# Editing a nanobody against a YolD-like protein

The target is a YolD-like family protein from Sporosarcina.

Target sequence: MRAVPKPKVTKSYVAPPKLEEHDFVEIGEKIAESLEYGTEVEITIFFEKKHESFTGVIREADAQVGQLTLFTDAFNSMKINIMSIVGIK

Starting nanobody (VHH) sequence: QVQLVESGGGLVQVGGSLRLSCVVSGSLFSRSLLGWYRQAPGKRREMVADIFFGVVKLYAGSVKGRFTISRDNAKKTSYLQMNNVKPEDTGVYYCRLLYDDDYWGQGTQVTVSS

This is the structural model for those sequences.
Amino acid sequence: MRAVPKPKVTKSYVAPPKLEEHDFVEIGEKIAESLEYGTEVEITIFFEKKHESFTGVIREADAQVGQLTLFTDAFNSMKINIMSIVGIK
Amino acid sequence: QVQLVESGGGLVQVGGSLRLSCVVSGSLFSRSLLGWYRQAPGKRREMVADIFFGVVKLYAGSVKGRFTISRDNAKKTSYLQMNNVKPEDTGVYYCRLLYDDDYWGQGTQVTVSS
Repeated sequence: MRAVPKPKVTKSYVAPPKLEEHDFVEIGEKIAESLEYGTEVEITIFFEKKHESFTGVIREADAQVGQLTLFTDAFNSMKINIMSIVGIK
Repeated sequence: QVQLVESGGGLVQVGGSLRLSCVVSGSLFSRSLLGWYRQAPGKRREMVADIFFGVVKLYAGSVKGRFTISRDNAKKTSYLQMNNVKPEDTGVYYCRLLYDDDYWGQGTQVTVSS
């Protein structure tokens, strides 16, 4: 099992890139599509001053902790902090 | 400084409707996960609805189809539209904002009477 490192909560990490409102909504639409229909997505996060991308299907959303569960294959999943997401395709 | 102020609670009859509002002060509104939680006497606080990335909406099974969460970015306000209310919907409703930290309102009472 592989987990995405949580973004550091310290103030030393670089601020995420600016997102315009249409980019923000587009990210939401892809998340909703994957959750409902199992569509494969490529999520880009901003973590430790760099962008990282991961491919899989979003199977779960845990709003209490602000995380998504991305299944990268039948046996592997990772947690993604919703607030770190800067792109999806 | 993030502050959340709920309003719109009160007495509502079974089958009726009520709209809760939560005004958010501060600059974090648009990127935040916004939610509504409730707590009935003697029970744990439970999720009712959440919205994030503007359009991703999650609902507790007990309210799906009856409640709708929404947001107005210009007014920095989260709404919970409660339709066809039932006695089990009685409780204190809390507005929540999650971004870098977890922020809660003071709560607003909703009482469903027959």

The target site combines a helical face running from Glu21 to Leu35, a nonpolar patch around Leu68, Ile82, Met83 and Ile85, and a strand and loop bearing Ala61, Ala63 and Gln64. Numbering is sequential along each chain and follows no antibody scheme.

All structures and binding effects here are model predictions, and experiments might show otherwise. Each step edits the baseline, the best design so far, and is compared with it.

## Step 1: Gly54Phe

Gly54, in the binder's CDR2, only grazes target Phe24. With phenylalanine here, predicted affinity rises, and the edit is kept. The ring lies against target Glu21, Phe24 and Val25, probably covering helix surface that glycine leaves exposed.

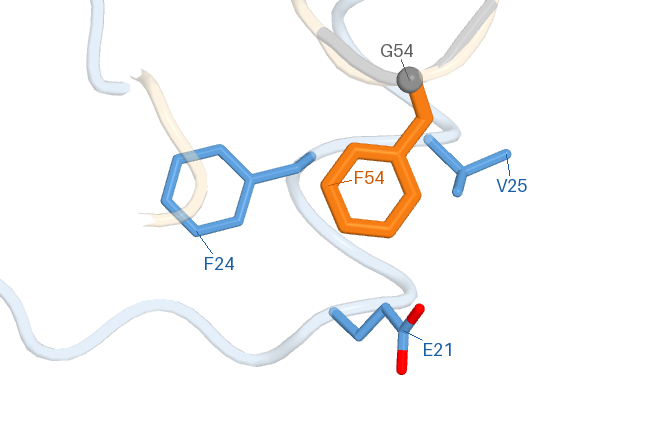
Gly54Phe beside target Glu21, Phe24 and Val25, with the old residue gray, the new one orange and the target blue. Only one of the repeated predictions is pictured each time, with dashes for its possible hydrogen bonds; the description keeps to bonds found in a majority of the models.

## Step 2: Leu33Ile + Phe54Val

Leu33 in CDR1 touches target Ala63, while binder Phe54 covers target Glu21, Phe24 and Val25. The pair scores above the baseline and replaces it. Ile33 reaches target Ile82 and Met83 as well as Ala63. Val54 keeps only Val25, and binder Phe53 loses target Gly28. Wider nonpolar packing at position 33 may outweigh these losses, though neither edit is isolated.

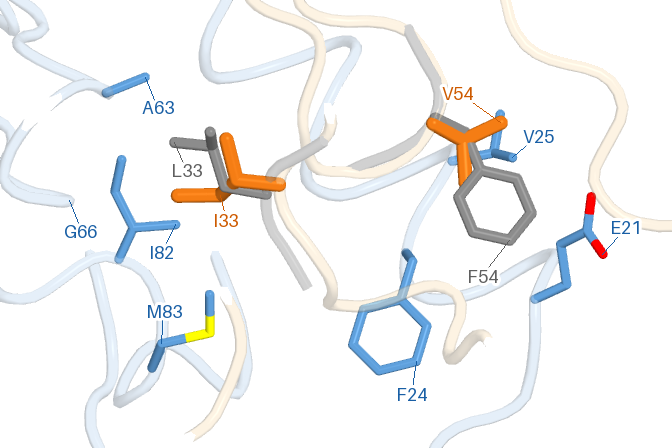
Leu33Ile + Phe54Val near target Phe24, Val25, Ala63, Ile82 and Met83.

## Step 3: Ile33Phe + Asp50Arg

Binder Ile33 meets target Ala63, Ile82 and Met83, and Asp50 in CDR2 also meets Ala63. The calculation strongly disfavors the variant, so the baseline stands. No reliable binding arrangement emerges. Two larger side chains may crowd the target loop, and the charge reversal could also matter.

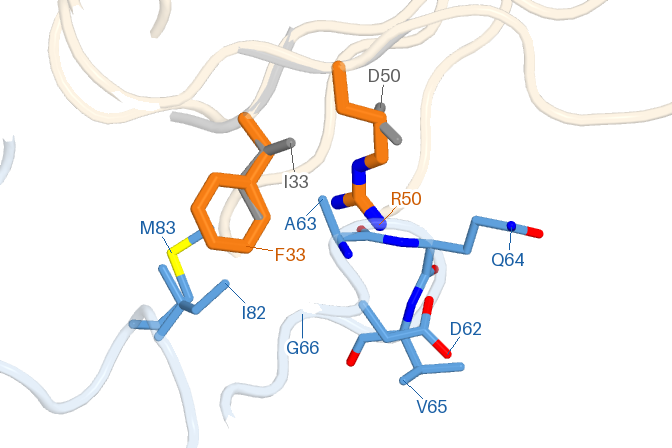
Ile33Phe + Asp50Arg laid onto the baseline pose, near target Ala63, Gln64, Ile82 and Met83.

## Step 4: Val54Phe + Tyr99Gly

Binder Val54 touches target Val25, and Tyr99 in CDR3 just brushes target Met83. The predicted effect is positive, and both edits enter the baseline.

Phe54 again spans target Glu21, Phe24 and Val25, while Gly99 stays marginal. Binder Phe53 regains target Gly28, although binder Ile33 and Arg96 lose their packing against Met83 and Gln64, respectively. Restored helix coverage is a plausible cause, but removing the tyrosine may contribute.

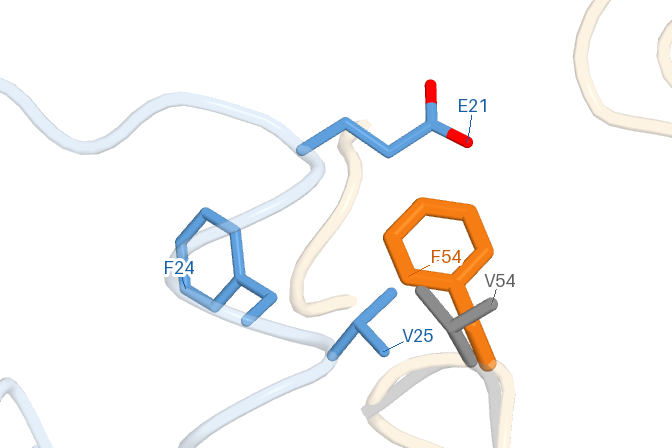
Val54Phe with target Glu21, Phe24 and Val25.

## Step 5: Ile33Pro

Binder Ile33 now rests on target Ala63 and Ile82. The proline variant is expected to be a weaker binder and is dropped. Pro33 keeps both partners, binder Ser32 gains target Met83, and binder Arg96 adds contacts with target Ala63 and Gln64. The contacts therefore do not explain the result. Proline may strain the backbone, which also loses a hydrogen-bond donor.

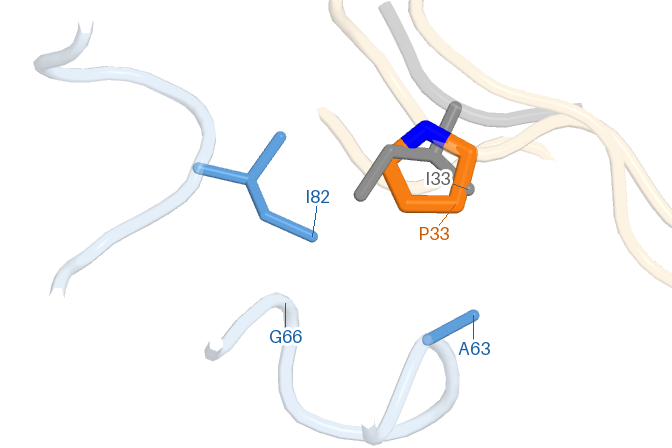
Ile33Pro with target Ala63, Gly66 and Ile82.

## Step 6: Phe52Trp + Arg96Lys

Phe52 in CDR2 sits among target Ile31, Ala63, Leu68 and Ile82, and Arg96 in CDR3 hydrogen-bonds to the backbone of target Gln64. Predicted affinity falls sharply, and neither edit is kept. The variant cannot be placed with confidence. Tryptophan may be too large for this nonpolar pocket, or the shorter lysine may miss the hydrogen bond.

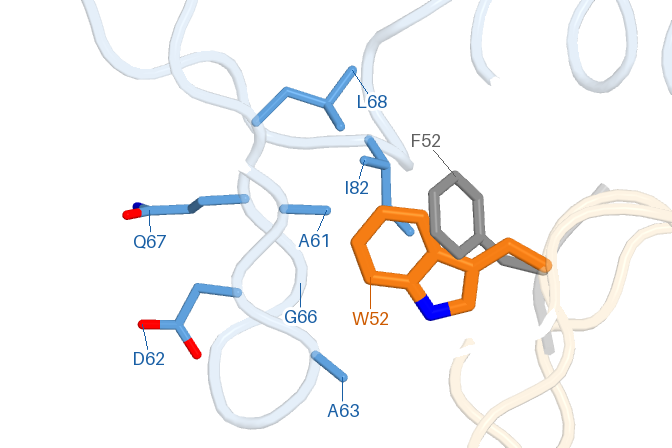
Phe52Trp with target Ala61, Ala63, Leu68 and Ile82.

## Step 7: Ser30Gly

Ser30 in CDR1 lies against target Phe24. Predicted affinity is essentially unchanged, and the baseline retains serine. Glycine hardly reaches Phe24, which suggests that the serine contact contributes little.

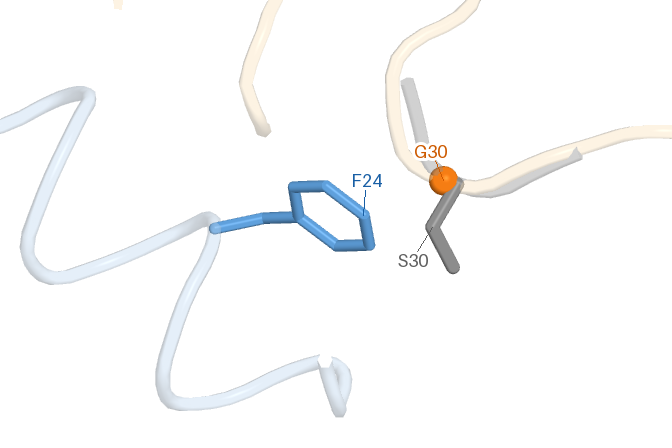
Ser30Gly beside target Phe24.

## Step 8: Ser30Met + Phe52Leu

Binder Ser30 touches target Phe24, and binder Phe52 fills the pocket between target Ile31, Ala63, Leu68 and Ile82. This variant scores far below the baseline and is discarded. Met30 adds target Glu21, but Leu52 retains only Ile82. An underfilled pocket is the likelier cause.

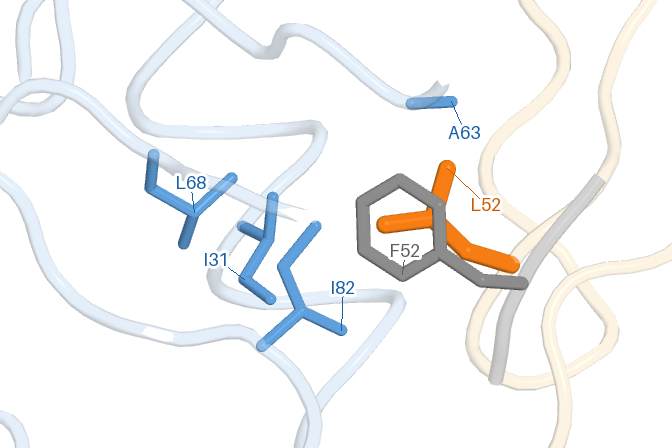
Phe52Leu with target Ile31, Ala63, Leu68 and Ile82.

## Step 9: Ser30Arg + Phe54Pro

Binder Ser30 and Phe54 share target Phe24, and Phe54 also covers Glu21 and Val25. The predicted effect is strongly negative, leaving the baseline in place. Arg30 keeps Phe24 and forms a salt bridge with Glu21, while Pro54 touches only Phe24. The salt bridge probably cannot repay the lost packing and any distortion of CDR2 by proline.

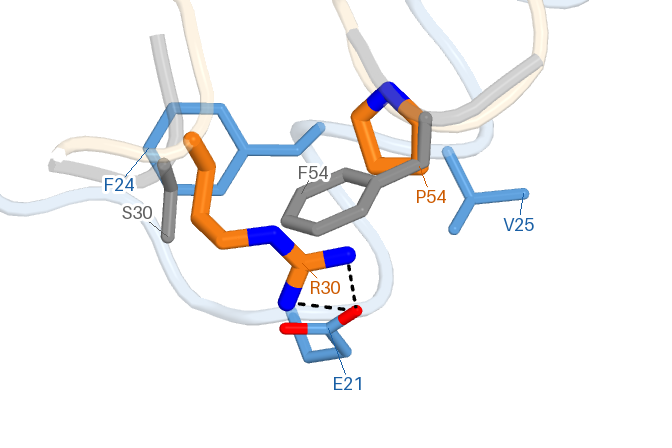
Ser30Arg + Phe54Pro with target Glu21, Phe24 and Val25.

## Step 10: Phe52Ser + Phe54His

Binder Phe52 occupies the pocket by target Leu68, and binder Phe54 lies over target Glu21, Phe24 and Val25. The pair is heavily disfavored by the calculation and set aside. There is no dependable pose to inspect, but making both side chains more polar plausibly removes much of the hydrophobic packing.

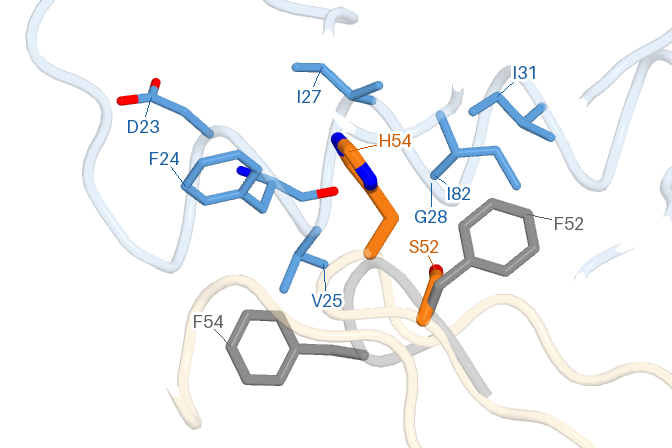
Phe52Ser + Phe54His laid onto the baseline pose, near target Phe24, Val25, Ile31 and Ile82.

## Step 11: Leu58Glu

Leu58 in CDR2 rests on target Ala61. With glutamate, predicted affinity falls steeply, so leucine stays. Glu58 still touches Ala61 and adds a hydrogen bond to the backbone of target Ala63. Binder Phe52 gains Ala61, and binder Ser30 loses target Phe24. Stripping water from a carboxylate likely costs more than the hydrogen bond returns.

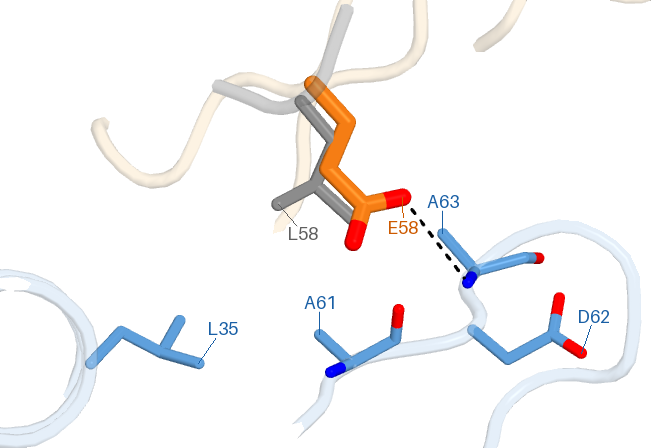
Leu58Glu with target Leu35, Ala61, Asp62 and Ala63.

## Step 12: Phe52Val + Leu58Ile

Binder Phe52 contacts target Ile31, Ala63, Leu68 and Ile82, with binder Leu58 nearby on Ala61. The result is expected to be a much weaker binder and is not kept. Ile58 preserves the Ala61 contact, whereas Val52 reaches only Ile82. This suggests that position 52 needs size and shape as well as nonpolar character.

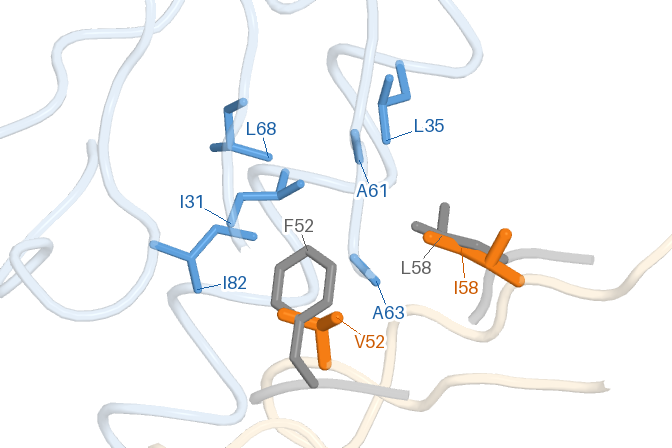
Phe52Val + Leu58Ile with target Ile31, Ala61, Ala63, Leu68 and Ile82.

## Step 13: Arg31Tyr + Asp50Glu

Arg31 in CDR1 lies against target Phe24 and Met83 and hydrogen-bonds to the backbone of Met83 and Ile85. Binder Asp50 touches target Ala63. The variant scores far below the baseline, which is retained.

Tyr31 keeps only Phe24. Glu50 holds Ala63 and adds packing and a backbone hydrogen bond with target Gln64. Losing arginine's bonds is a likely cost, though the longer acid may bring its own penalty.

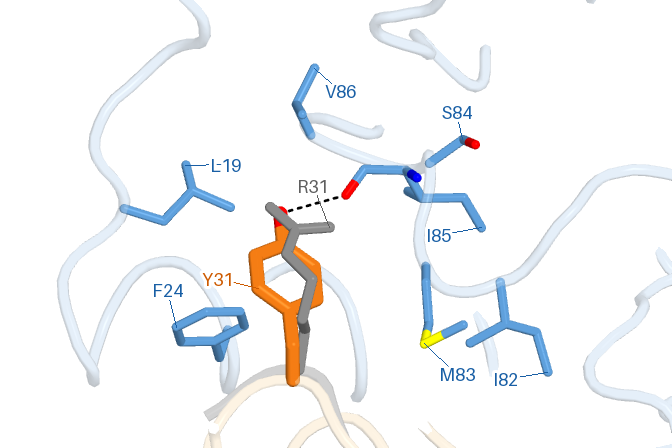
Arg31Tyr with target Phe24, Met83 and Ile85.

## Step 14: Phe53Met + Phe54Asn

Phe53 in CDR2 nestles among target Phe24, Ile27, Gly28, Ile31, Ile82 and Ile85, while binder Phe54 covers Glu21, Phe24 and Val25. Predicted affinity falls, and the edits are dropped. Met53 loses target Ile31 and Ile82, and Asn54 keeps only Val25, although binder Phe52 gains target Ala61. Thinner packing at either edited position could be responsible.

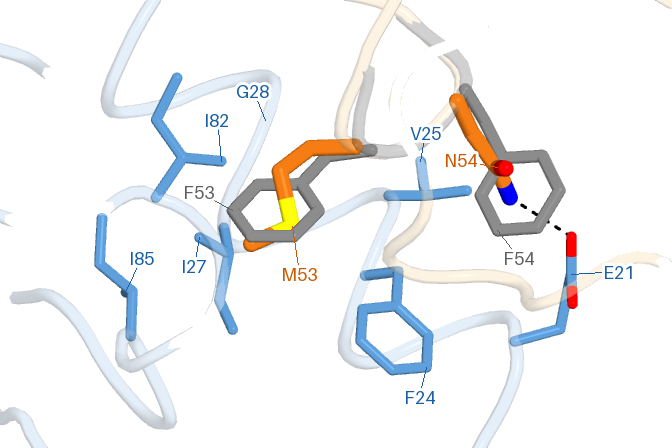
Phe53Met + Phe54Asn with target Phe24, Val25, Ile27, Ile82 and Ile85.

## Step 15: Phe52Arg

Binder Phe52, surrounded by target Ile31, Ala63, Leu68 and Ile82, is now edited alone. The predicted effect is large and negative, so phenylalanine remains. The model finds no convincing pose, probably because these nonpolar side chains offer nothing to offset a buried charge.

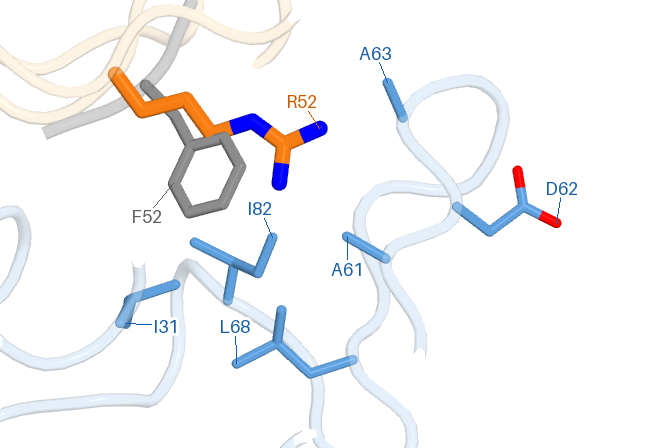
Phe52Arg with target Ile31, Ala63, Leu68 and Ile82.

## Step 16: Arg31Ile

Binder Arg31 touches target Phe24 and Met83 and bonds to the backbone of Met83 and Ile85. Isoleucine scores below the baseline and is not adopted. It keeps both packing partners but cannot make the hydrogen bonds, and binder Ser30 loses Phe24. Arginine's polar tip thus appears to supply something that nonpolar contact does not replace.

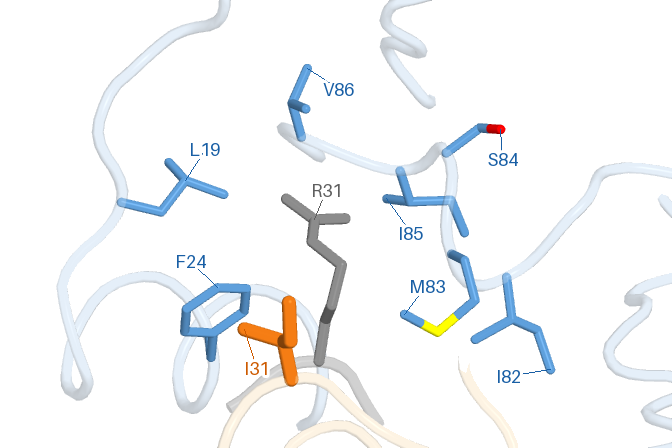
Arg31Ile with target Phe24, Met83 and Ile85.

## Step 17: Phe52Val + Phe53Ile

Binder Phe52 fills the pocket by target Leu68, and binder Phe53 bridges the target helix to Ile82 and Ile85. The calculation disfavors this pair by a wide margin, and the baseline holds. Val52 keeps only Ile82, and Ile53 loses target Ile31 and Ile85, while binder Val56 gains target Ala32. Short, branched side chains probably cannot reach as deeply as the rings.

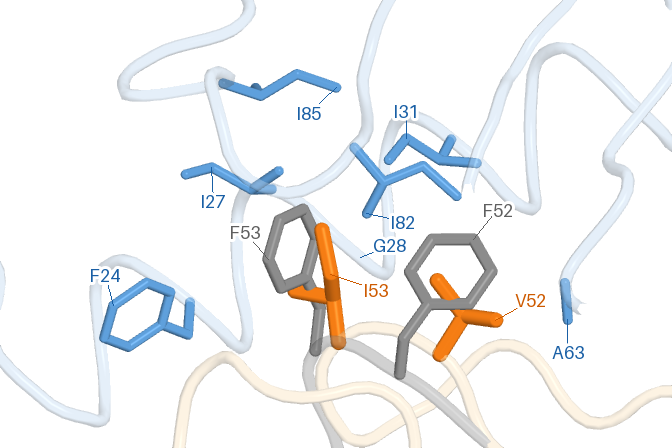
Phe52Val + Phe53Ile with target Phe24, Ile31, Ala63, Ile82 and Ile85.

## Step 18: Phe53Ala + Phe54Tyr

Binder Phe53 lies between the target helix and Ile82 and Ile85, with binder Phe54 on Glu21, Phe24 and Val25. A far weaker binder is expected, and the edits are discarded. Tyr54 keeps the same partners, but Ala53 only skims Phe24, Val25 and Gly28. Binder Phe52 gains target Ala61, and binder Ser30 loses Phe24. The gap left at position 53 is the likelier cause.

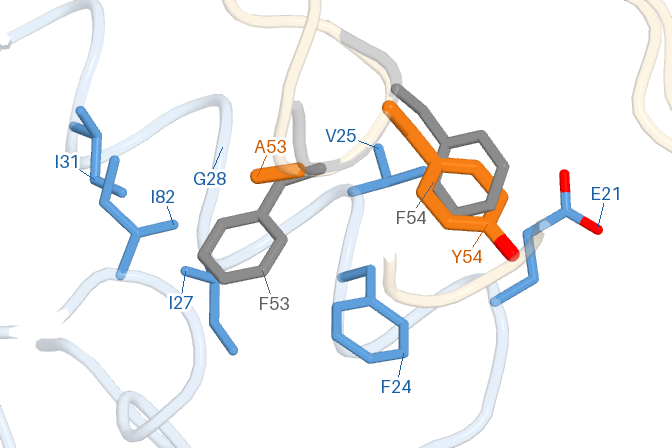
Phe53Ala + Phe54Tyr with target Glu21, Phe24, Val25, Gly28 and Ile82.

## The final design and what the target wants

The best design is that of step 4, carrying Leu33Ile + Gly54Phe + Tyr99Gly. Its predicted affinity is far above that of the starting nanobody, and its interface is modelled with confidence.

Final sequence: QVQLVESGGGLVQVGGSLRLSCVVSGSLFSRSILGWYRQAPGKRREMVADIFFFVVKLYAGSVKGRFTISRDNAKKTSYLQMNNVKPEDTGVYYCRLLGDDDYWGQGTQVTVSS

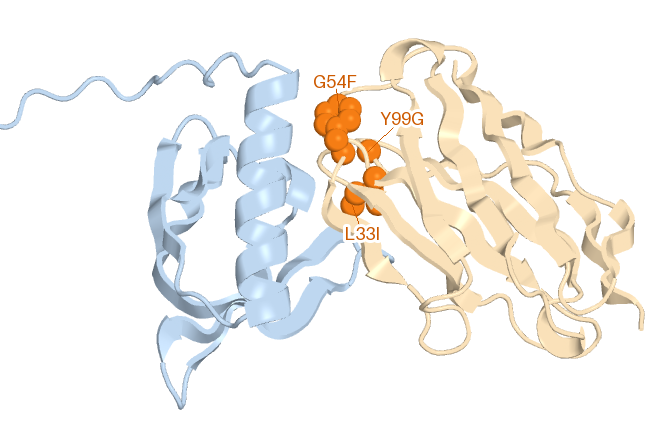
The final complex, with the target pale blue, the binder pale orange and the side chains that differ from the start as orange spheres.

The predictions favor an aromatic core in the binder's CDR2. Phe52 fills the pocket lined by target Ile31, Ala63, Leu68 and Ile82. Phe53 joins the target helix to Ile82 and Ile85, and Phe54 covers target Glu21, Phe24 and Val25. Every variant lacking Phe52 or Phe53 scores lower, though most carry a second edit.

Around this core, the calculation prefers arginine at binder position 31 to bond with the target backbone, isoleucine at 33 against target Ala63 and Ile82, and nonpolar leucine at 58. Binder Asp50 and Arg96 are worth retaining, but are edited only in pairs. Positions 30 and 99 both tolerate glycine.

The predictions argue against charge at binder positions 52 and 58, smaller side chains at 52 or 53, and proline at 33. Paired edits also caution against proline at 54 and extra bulk at 33 or 52. On this largely nonpolar site, an added hydrogen bond or salt bridge is not expected to make up for lost packing.